# Editing a minibinder against the autoproteolytic subunit of DNA polymerase V

The target was the autoproteolytic subunit of the translesion error-prone DNA polymerase V from Flavobacterium, or possibly one domain of it.

Target sequence: MDIPFFPDGVSAGFPSPADDYCEQTISLDTEVFGNAPFTKFCVRVTGTSMKDAGIDHGDIVVVDKGIEPADHDIAVCVLNGEFTLKRLKVEKDSLWLLPENNQFKPIPIPKDADFEVWGIVTHTLKYHRKRK

The site lay mostly on strands, with charged loop residues around its edges. The binder was a helical miniprotein of 90 residues.

Starting design: PRPASEVALEIYELIEAKRYREALRRIRRLGRRLRGEPEFGYTISVISFLEGVLEAGDDEEEAEFWAGLAAYFASILVEALRAAERRARQ

Predicted starting complex, target first:
Amino acid sequence: MDIPFFPDGVSAGFPSPADDYCEQTISLDTEVFGNAPFTKFCVRVTGTSMKDAGIDHGDIVVVDKGIEPADHDIAVCVLNGEFTLKRLKVEKDSLWLLPENNQFKPIPIPKDADFEVWGIVTHTLKYHRKRK
Amino acid sequence: PRPASEVALEIYELIEAKRYREALRRIRRLGRRLRGEPEFGYTISVISFLEGVLEAGDDEEEAEFWAGLAAYFASILVEALRAAERRARQ
């Protein structure tokens, strides 16, 4: 579904003349899922450990299995049979899962841990209204 | 073992029938079976959305939102598994 798109942005302080700029459209399916939708999936977020990265309980993250995990990526992982959402800290001889919330502690990942990265978070979908 | 696509279709039908706890047990089992396969991510999606349904409790609008997403990703999972199974027969 194509919807109007304003690539020049919207100023919070001044109205833009929308009619002069509204000649472009965007398909969110295309922009979010792109050319490889089969490597992507969505996950509902639980908990608050990623709060300072702007990811809150009840948000939906878009996760891409096709991206090679790298340092500083936010990833969906399994650690000892449990799902977790954390930032990766990849060092020469160590791997850490970093929360984005100072109430939680970094988690070191031993080389023999039951650990797997299932995909890299590319987008967070946040609903700003109550669904009640 | 039964084809994974048939199990996924039954899970979709359970979600449509509002049998969420049963669907959740079944999708977790199917997810364990599909670990390492390309379709595994869709099982994570369905699990997480069904957990959202159960967390919503008596909030019917919230529960319906998460159930709709669970059903949608379950239908994608069925289609992806059918495609994989057709390729495996060739």
């Amino acid at each position: 579904m194509d919807i109007p798109f304003f690539p020049d942005g919207v100023s919070a302080g001044f109205p833009s003349p929308a009619d002069d700029y509204c000649e472009q459209t965007i398909s969110l399916d295309t922009e979010v899922f792109g050319n490889a939708p089969f490597t992507k999936f969505c996950v509902r977020v639980t908990g608050t450990s990623m709060k300072d990265a702007g990811i809150d309980h009840g948000d939906i993250v878009v996760v891409d299995k096709g991206i090679e995990p790298a340092d500083h990526d936010i990833a969906v992982c399994v650690l000892n049979g449990e799902f977790t959402l954390k930032r990766l800290k990849v060092e020469k001889d160590s791997l850490w899962l970093l929360p984005e919330n100072n109430q939680f502690k970094p988690i070191p990942i031993p080389k023999d841990a039951d650990f797997e990265v299932w995909g890299i978070v590319t987008h967070t979908l946040k609903y700003h209204r109550k669904r009640k | 073992p039964r084809p994974a696509s048939e199990v996924a279709l039954e899970i979709y039908e359970l979600i449509e029938a509002k049998r969420y706890r049963e669907a959740l047990r079944r999708i977790r089992r199917l997810g364990r079976r599909l670990r390492g396969e390309p379709e595994f991510g869709y099982t994570i999606s369905v699990i997480s959305f069904l957990e959202g349904v159960l967390e919503a409790g008596d909030d019917e609008e919230e529960a319906e939102f998460w159930a709709g997403l669970a059903a949608y990703f379950a239908s994608i999972l069925v289609e992806a598994l059918r495609a994989a199974e057709r390729r495996a027969r060739q």

At the start, binder helices 3 and 4 lay against target residues F41 to R44 and I60, with helix 4 extending to target R131 and K132. The binder loop before helix 3 reached target D114, E116 and W118. All structures and binding effects described here were computed rather than measured. Each step applied one or more edits to the working design, meaning the best design up to that point.

## Step 1: F49I

Binder F49, in helix 3, rested against target C42, R44 and I60 and was changed to isoleucine. The variant was predicted to bind far more weakly than the starting design, and the edit was dropped.

The binder could no longer be placed reliably on the target. Isoleucine is hydrophobic too, but it is shorter and branches near the backbone, so it probably could not fill the space of the flat ring.

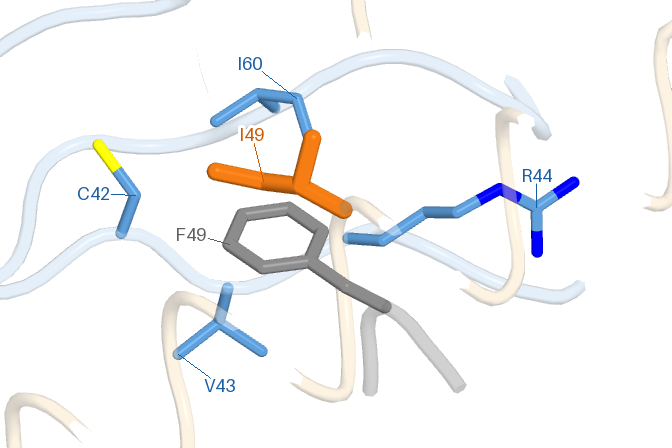
Binder edit F49I, with the old side chain in gray, the new one in orange, and target C42, V43, R44 and I60 in blue. These views use one predicted model apiece and draw its polar contacts as dashes; only those that persist from model to model count as bonds in the text.

## Step 2: E61D

Binder E61, in helix 4, lay against target R131 and K132 and was shortened to aspartate. The modelled interaction with the target benefited, and E61D entered the working design.

D61 touched only K132. A shorter acid keeps its charge near this basic stretch with less flexibility to lose on binding, which may have helped, although the contacts alone did not explain the gain.

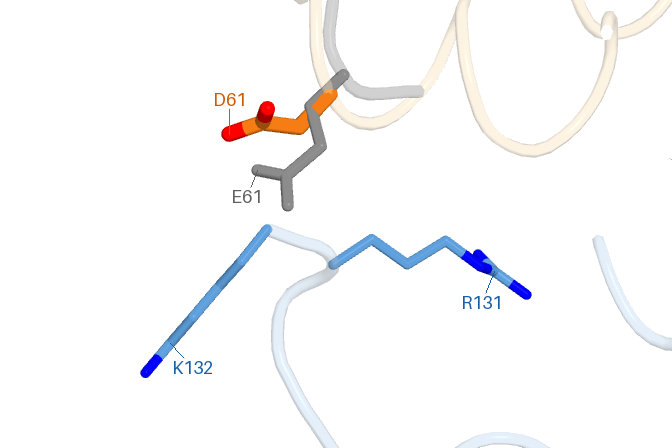
Binder edit E61D beside target R131 and K132.

## Step 3: E37R

Binder E37, a loop residue that only grazed target K65, became arginine. Predicted affinity showed no real departure from the working design, and E37 was retained.

R37 made no lasting contact with the target. Since even a charge reversal made little difference, this side chain probably contributed little to the interface.

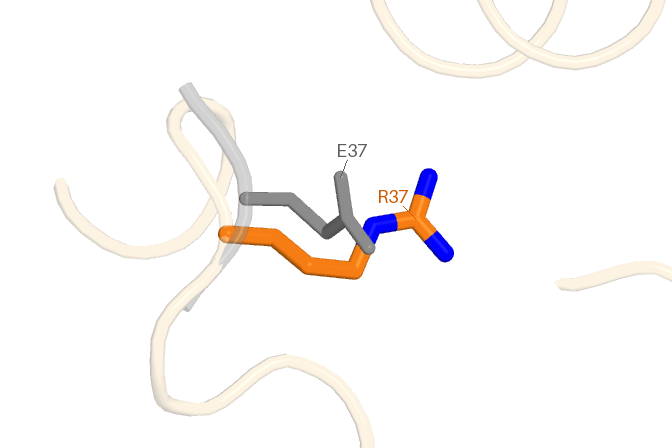
Binder edit E37R, with no target residue near enough to be drawn.

## Step 4: F65P

Binder F65, in helix 4, sat against target I60 and R131 and was replaced by proline. The computed verdict was a severely impaired binder, and F65 stayed.

P65 had no stable target contact, and binder D61 lost its contact with target K132. Proline lacks the backbone NH needed for helical hydrogen bonding, so the edit likely distorted the helix as well as removing the ring.

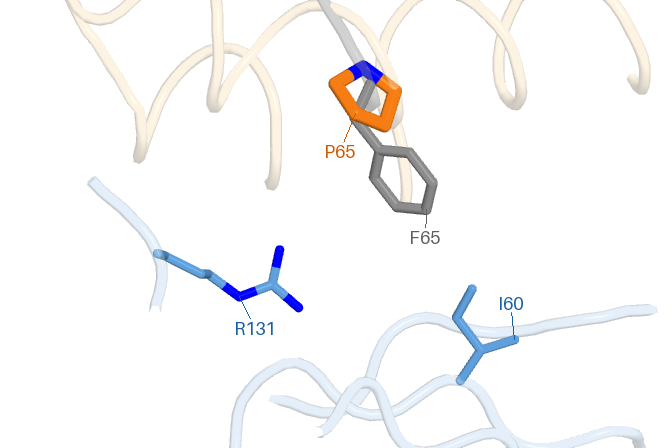
Binder edit F65P with target I60 and R131.

## Step 5: F49I/E62W

This step paired isoleucine at binder position 49 with tryptophan at 62. In the working design, F49 touched target C42 and R44, while E62, in helix 4, formed a salt bridge with target R131. Much weaker binding was expected of the variant, and neither edit was kept.

No dependable bound arrangement emerged. F49I alone had done the same in step 1 and could account for the loss, so the effect of E62W remained unknown.

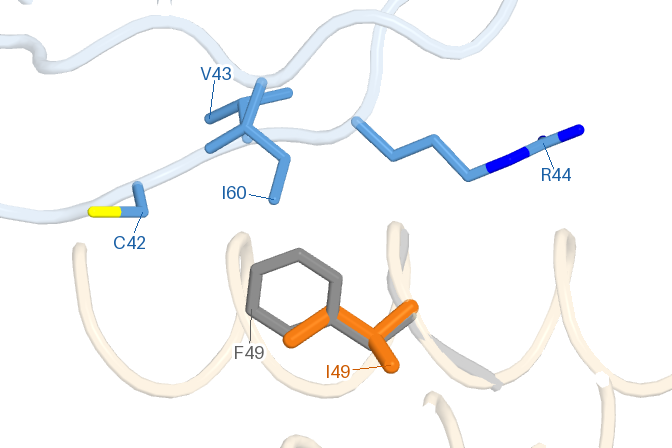
Binder edit F49I, with the double variant overlaid on the earlier design's pose, near target C42, V43, R44 and I60.

## Step 6: E55A

Binder E55, in helix 3, made a salt bridge with target R44 and both touched and hydrogen-bonded to target H57. It was cut back to alanine. The predicted interaction suffered, and the working design was unchanged.

A55 merely brushed R44. A backbone hydrogen bond appeared between binder E37 and target K65, but apparently did not make up for the lost charge pair and H57 contacts.

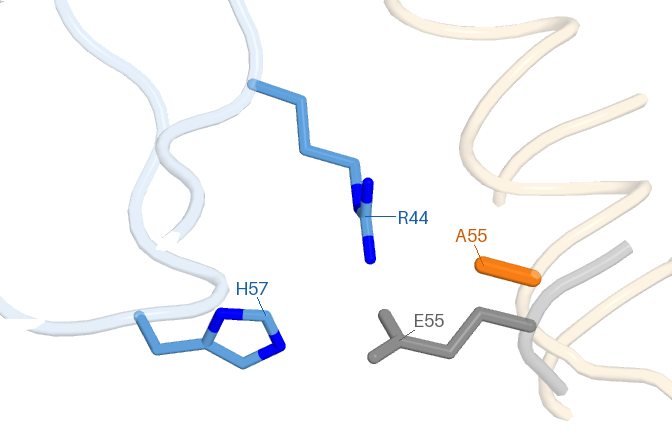
Binder edit E55A with target R44 and H57.

## Step 7: I44L/F73Y

Binder I44, in helix 3, nestled against target F41, F83 and W118, and binder F73, in helix 4, touched target C42. They became leucine and tyrosine, respectively. Computed affinity improved over the working design, and both edits were carried forward with E61D.

L44 contacted F41 and F83. Y73 lay against F41 and C42 and formed a hydrogen bond to the C42 backbone. The added hydroxyl plausibly satisfied an exposed backbone group on the strand, and leucine generally suits a helix better than isoleucine. Neither edit was tried alone, so the credit could not be divided.

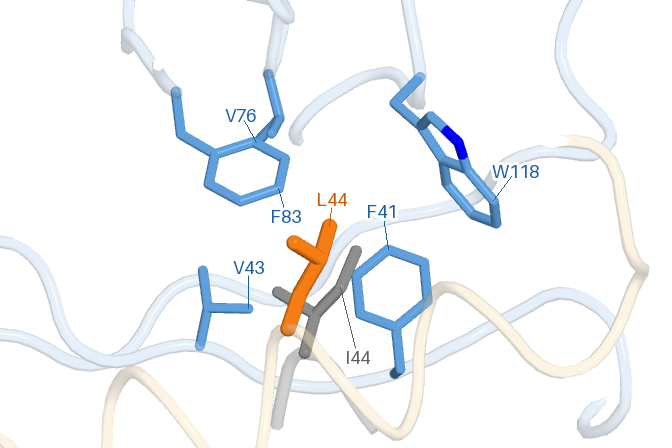
Binder edit I44L among target F41, V43, V76, F83 and W118.

## Step 8: S48M

Binder S48, in helix 3, fitted against target V43 and R44 and hydrogen-bonded to the R44 backbone. It was changed to methionine. The prediction was a greatly impaired binder, and the edit was discarded.

The variant had no trustworthy placement on the target. Methionine lacks the hydroxyl and was probably too long for a spot where the helix ran so close to the strand.

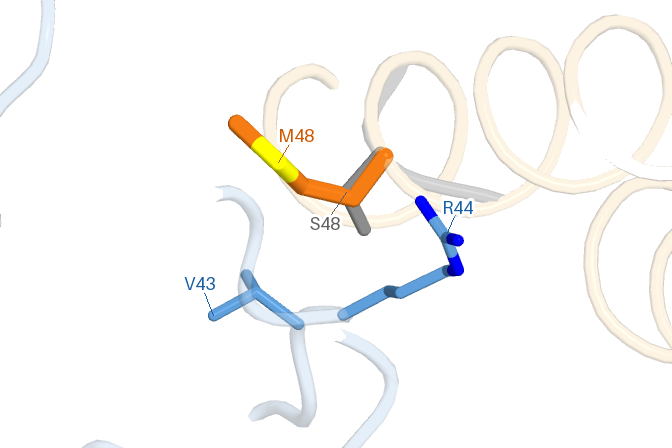
Binder edit S48M, superimposed on the earlier design's pose, with target V43 and R44.

## Step 9: F49W

Binder F49, now in contact with target C42, V43 and R44, was enlarged to tryptophan. The variant was predicted to show far weaker binding than the working design, so F49 stayed.

W49 kept those contacts and reached target I60. Elsewhere, binder F65 left I60, binder R35 lost its salt bridge to target D114, and binder P38 lost its backbone hydrogen bond to target K65. The larger ring may have shifted the binder out of position. Together with F49I, this suggested a space closely matched to phenylalanine.

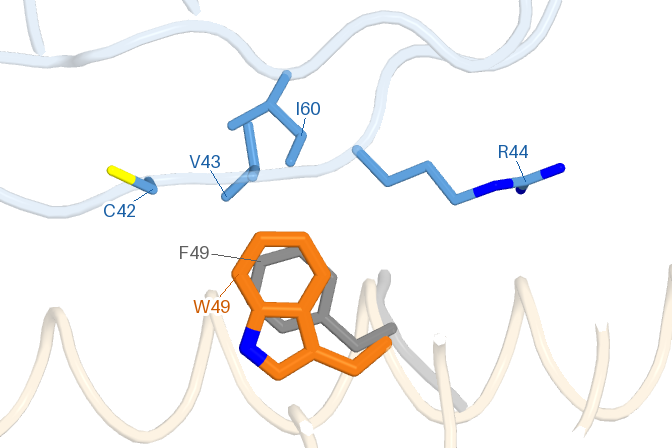
Binder edit F49W against target C42, V43, R44 and I60.

## Step 10: F40P

Binder F40, in the loop before helix 3, leaned on target F83 and W118 and was replaced by proline. The modelled interaction benefited, and F40P joined E61D, I44L and F73Y in the working design.

P40 lay against a different patch, target T39, F41 and K65, and made a backbone hydrogen bond to K65. Binder G36 gained a backbone bond to K65 as binder P38 lost its own, and binder L44 gained contact with target V43. Proline restricts the backbone, and here it may have held the loop in a shape that suited the surface around K65.

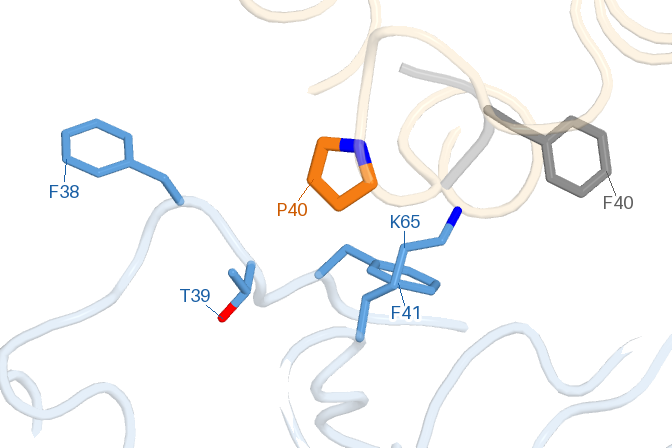
Binder edit F40P, with the old binder overlaid on the new pose, near target F38, T39, F41 and K65.

## Step 11: Y42D/E55D

Two residues of binder helix 3 became aspartate. Y42 had touched target F41, and E55 had linked target R44 and H57. Predicted affinity declined steeply from the working design, and both edits were dropped.

D42 had no persistent target contact. D55 lay against R44 and kept the salt bridge but lost H57. The binder loop also rearranged: P40 exchanged target T39 and F41 for W118, G36 lost its bond to target K65, and E39 formed a salt bridge with that lysine. Lost aromatic packing and the shorter reach at 55 could both have mattered, and the step did not separate them.

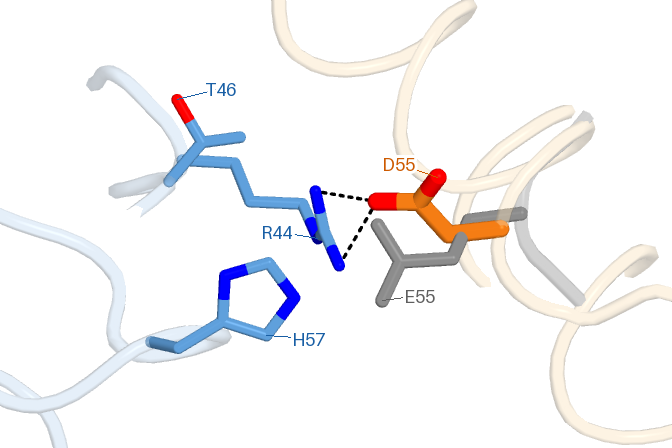
Binder edit E55D with target R44, T46 and H57.

## Step 12: S48D

Binder S48, still against target V43 and R44 and bonded to the R44 backbone, was changed to aspartate. The computed verdict was a much poorer binder, and serine was retained.

As with methionine, no reliable complex was obtained. Burying a carboxylate is costly, and it cannot donate a hydrogen bond as a hydroxyl can. Both substitutions pointed to a need for a small, neutral hydrogen-bonding residue.

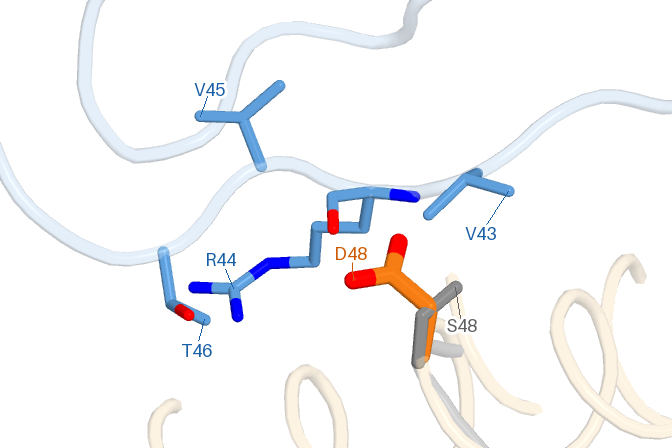
Binder edit S48D, placed on the earlier design's pose, with target V43, R44, V45 and T46.

## Step 13: G41W

Binder G41, in the loop, made only glancing contact with target F41 and W118 and was replaced by tryptophan. The variant was expected to bind more weakly than the working design and was set aside.

W41 pressed against target F41, K65 and W118. However, binder P40 moved from target T39 and F41 to W118, and binder G36 lost its bond to K65. The added bulk, or the loss of glycine's backbone freedom, probably disturbed a loop arrangement worth more than the new packing.

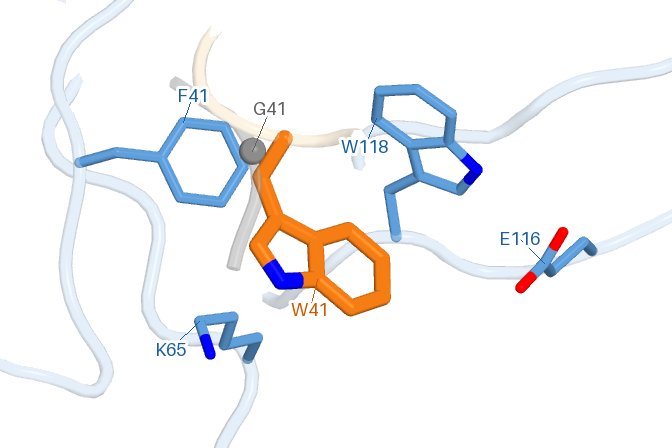
Binder edit G41W among target F41, K65, E116 and W118.

## Step 14: E55T

Binder E55, the partner of target R44 and H57, was changed to threonine. The interaction was predicted to suffer, and glutamate stayed.

T55 only skimmed R44. Alanine, aspartate and threonine had all lost H57, which suggested that engaging both target residues took glutamate's length as well as its charge.

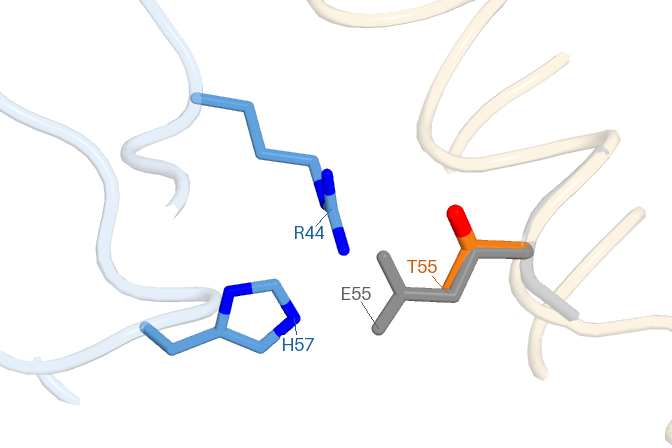
Binder edit E55T with target R44 and H57.

## Step 15: P40L

Binder P40, which touched target T39, F41 and K65 and made a backbone hydrogen bond to K65, became leucine. Modelled affinity fell below that of the working design, and proline was kept.

L40 returned to target F83 and W118, where phenylalanine had been. The backbone bond to target K65 switched from binder G36 back to P38, and binder L44 lost a contact with W118 that it had by then regained. This reversal supported the inference that loop shape mattered more here than hydrophobic bulk.

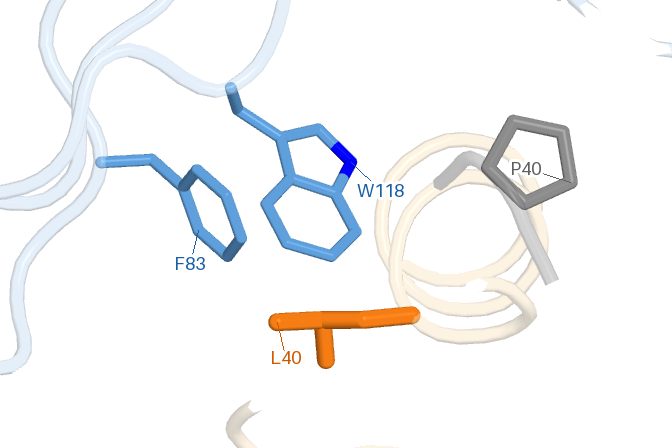
Binder edit P40L, with the old binder overlaid on the new pose, beside target F83 and W118.

## Step 16: Y73K

Binder Y73, which lay against target F41 and C42 and hydrogen-bonded to the C42 backbone, was replaced by lysine. The predicted verdict was a badly impaired binder, and Y73 stayed.

The variant could not be positioned on the target with any certainty. Both phenylalanine and tyrosine had been accommodated here, so a flexible, charged chain was probably a poor substitute for the aromatic ring.

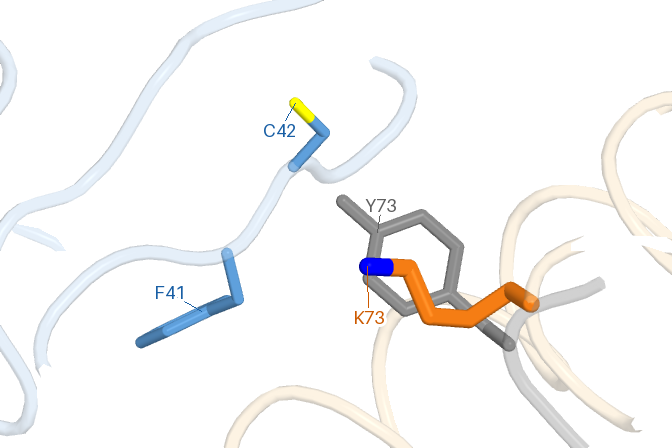
Binder edit Y73K with target F41 and C42.

## The final design: F40P/I44L/E61D/F73Y

The best design overall was the one reached in step 10. It was predicted to bind far better than the starting design, and its interface was modelled with confidence.

Final design: PRPASEVALEIYELIEAKRYREALRRIRRLGRRLRGEPEPGYTLSVISFLEGVLEAGDDEDEAEFWAGLAAYYASILVEALRAAERRARQ

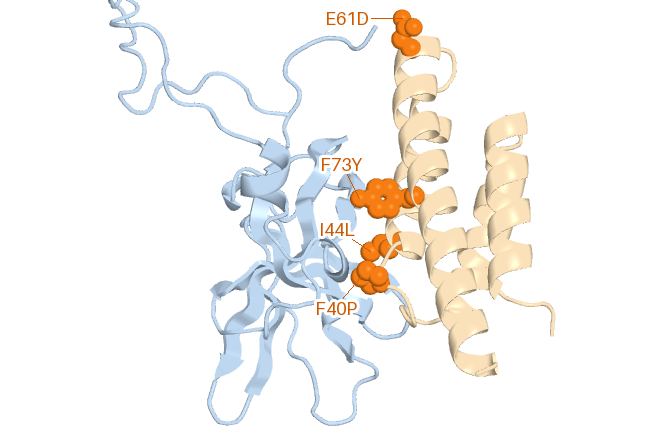
The final complex, with the target in pale blue, the binder in pale orange, and side chains that differ from the start as orange spheres.

## What this target wants from a binder

The predictions favored a close fit along target strand residues F41 to R44, with binder S45 and Y73 hydrogen-bonded to the C42 backbone and binder S48 to the R44 backbone. Position 48 did best with a small hydroxyl side chain, 49 with phenylalanine, and 73 with an aromatic ring. Tyrosine at 73 was favored jointly with binder L44, which finally lay against target V43, F83 and W118. Binder Y42 covered target F41, while binder F65 and W66 covered target I60.

Around this core, the favored design matched the target's charges: a long acid at binder 55 for target R44 and H57, a short one at 61 near target K132, binder E62 for target R131, and binder R35 for target D114. In the binder loop, the predictions preferred proline at 40 and glycine at 41, with backbone hydrogen bonds to target K65. Binder R35, S45 and W66 were never edited, so their roles rested on modelled contacts alone.

The predictions argued against bulk or charge at binder 48, a smaller or larger hydrophobe at 49, shorter residues at 55, tryptophan at 41, lysine at 73, and proline at helical position 65. They also disfavored larger side chains that gained local contacts while displacing others across the interface.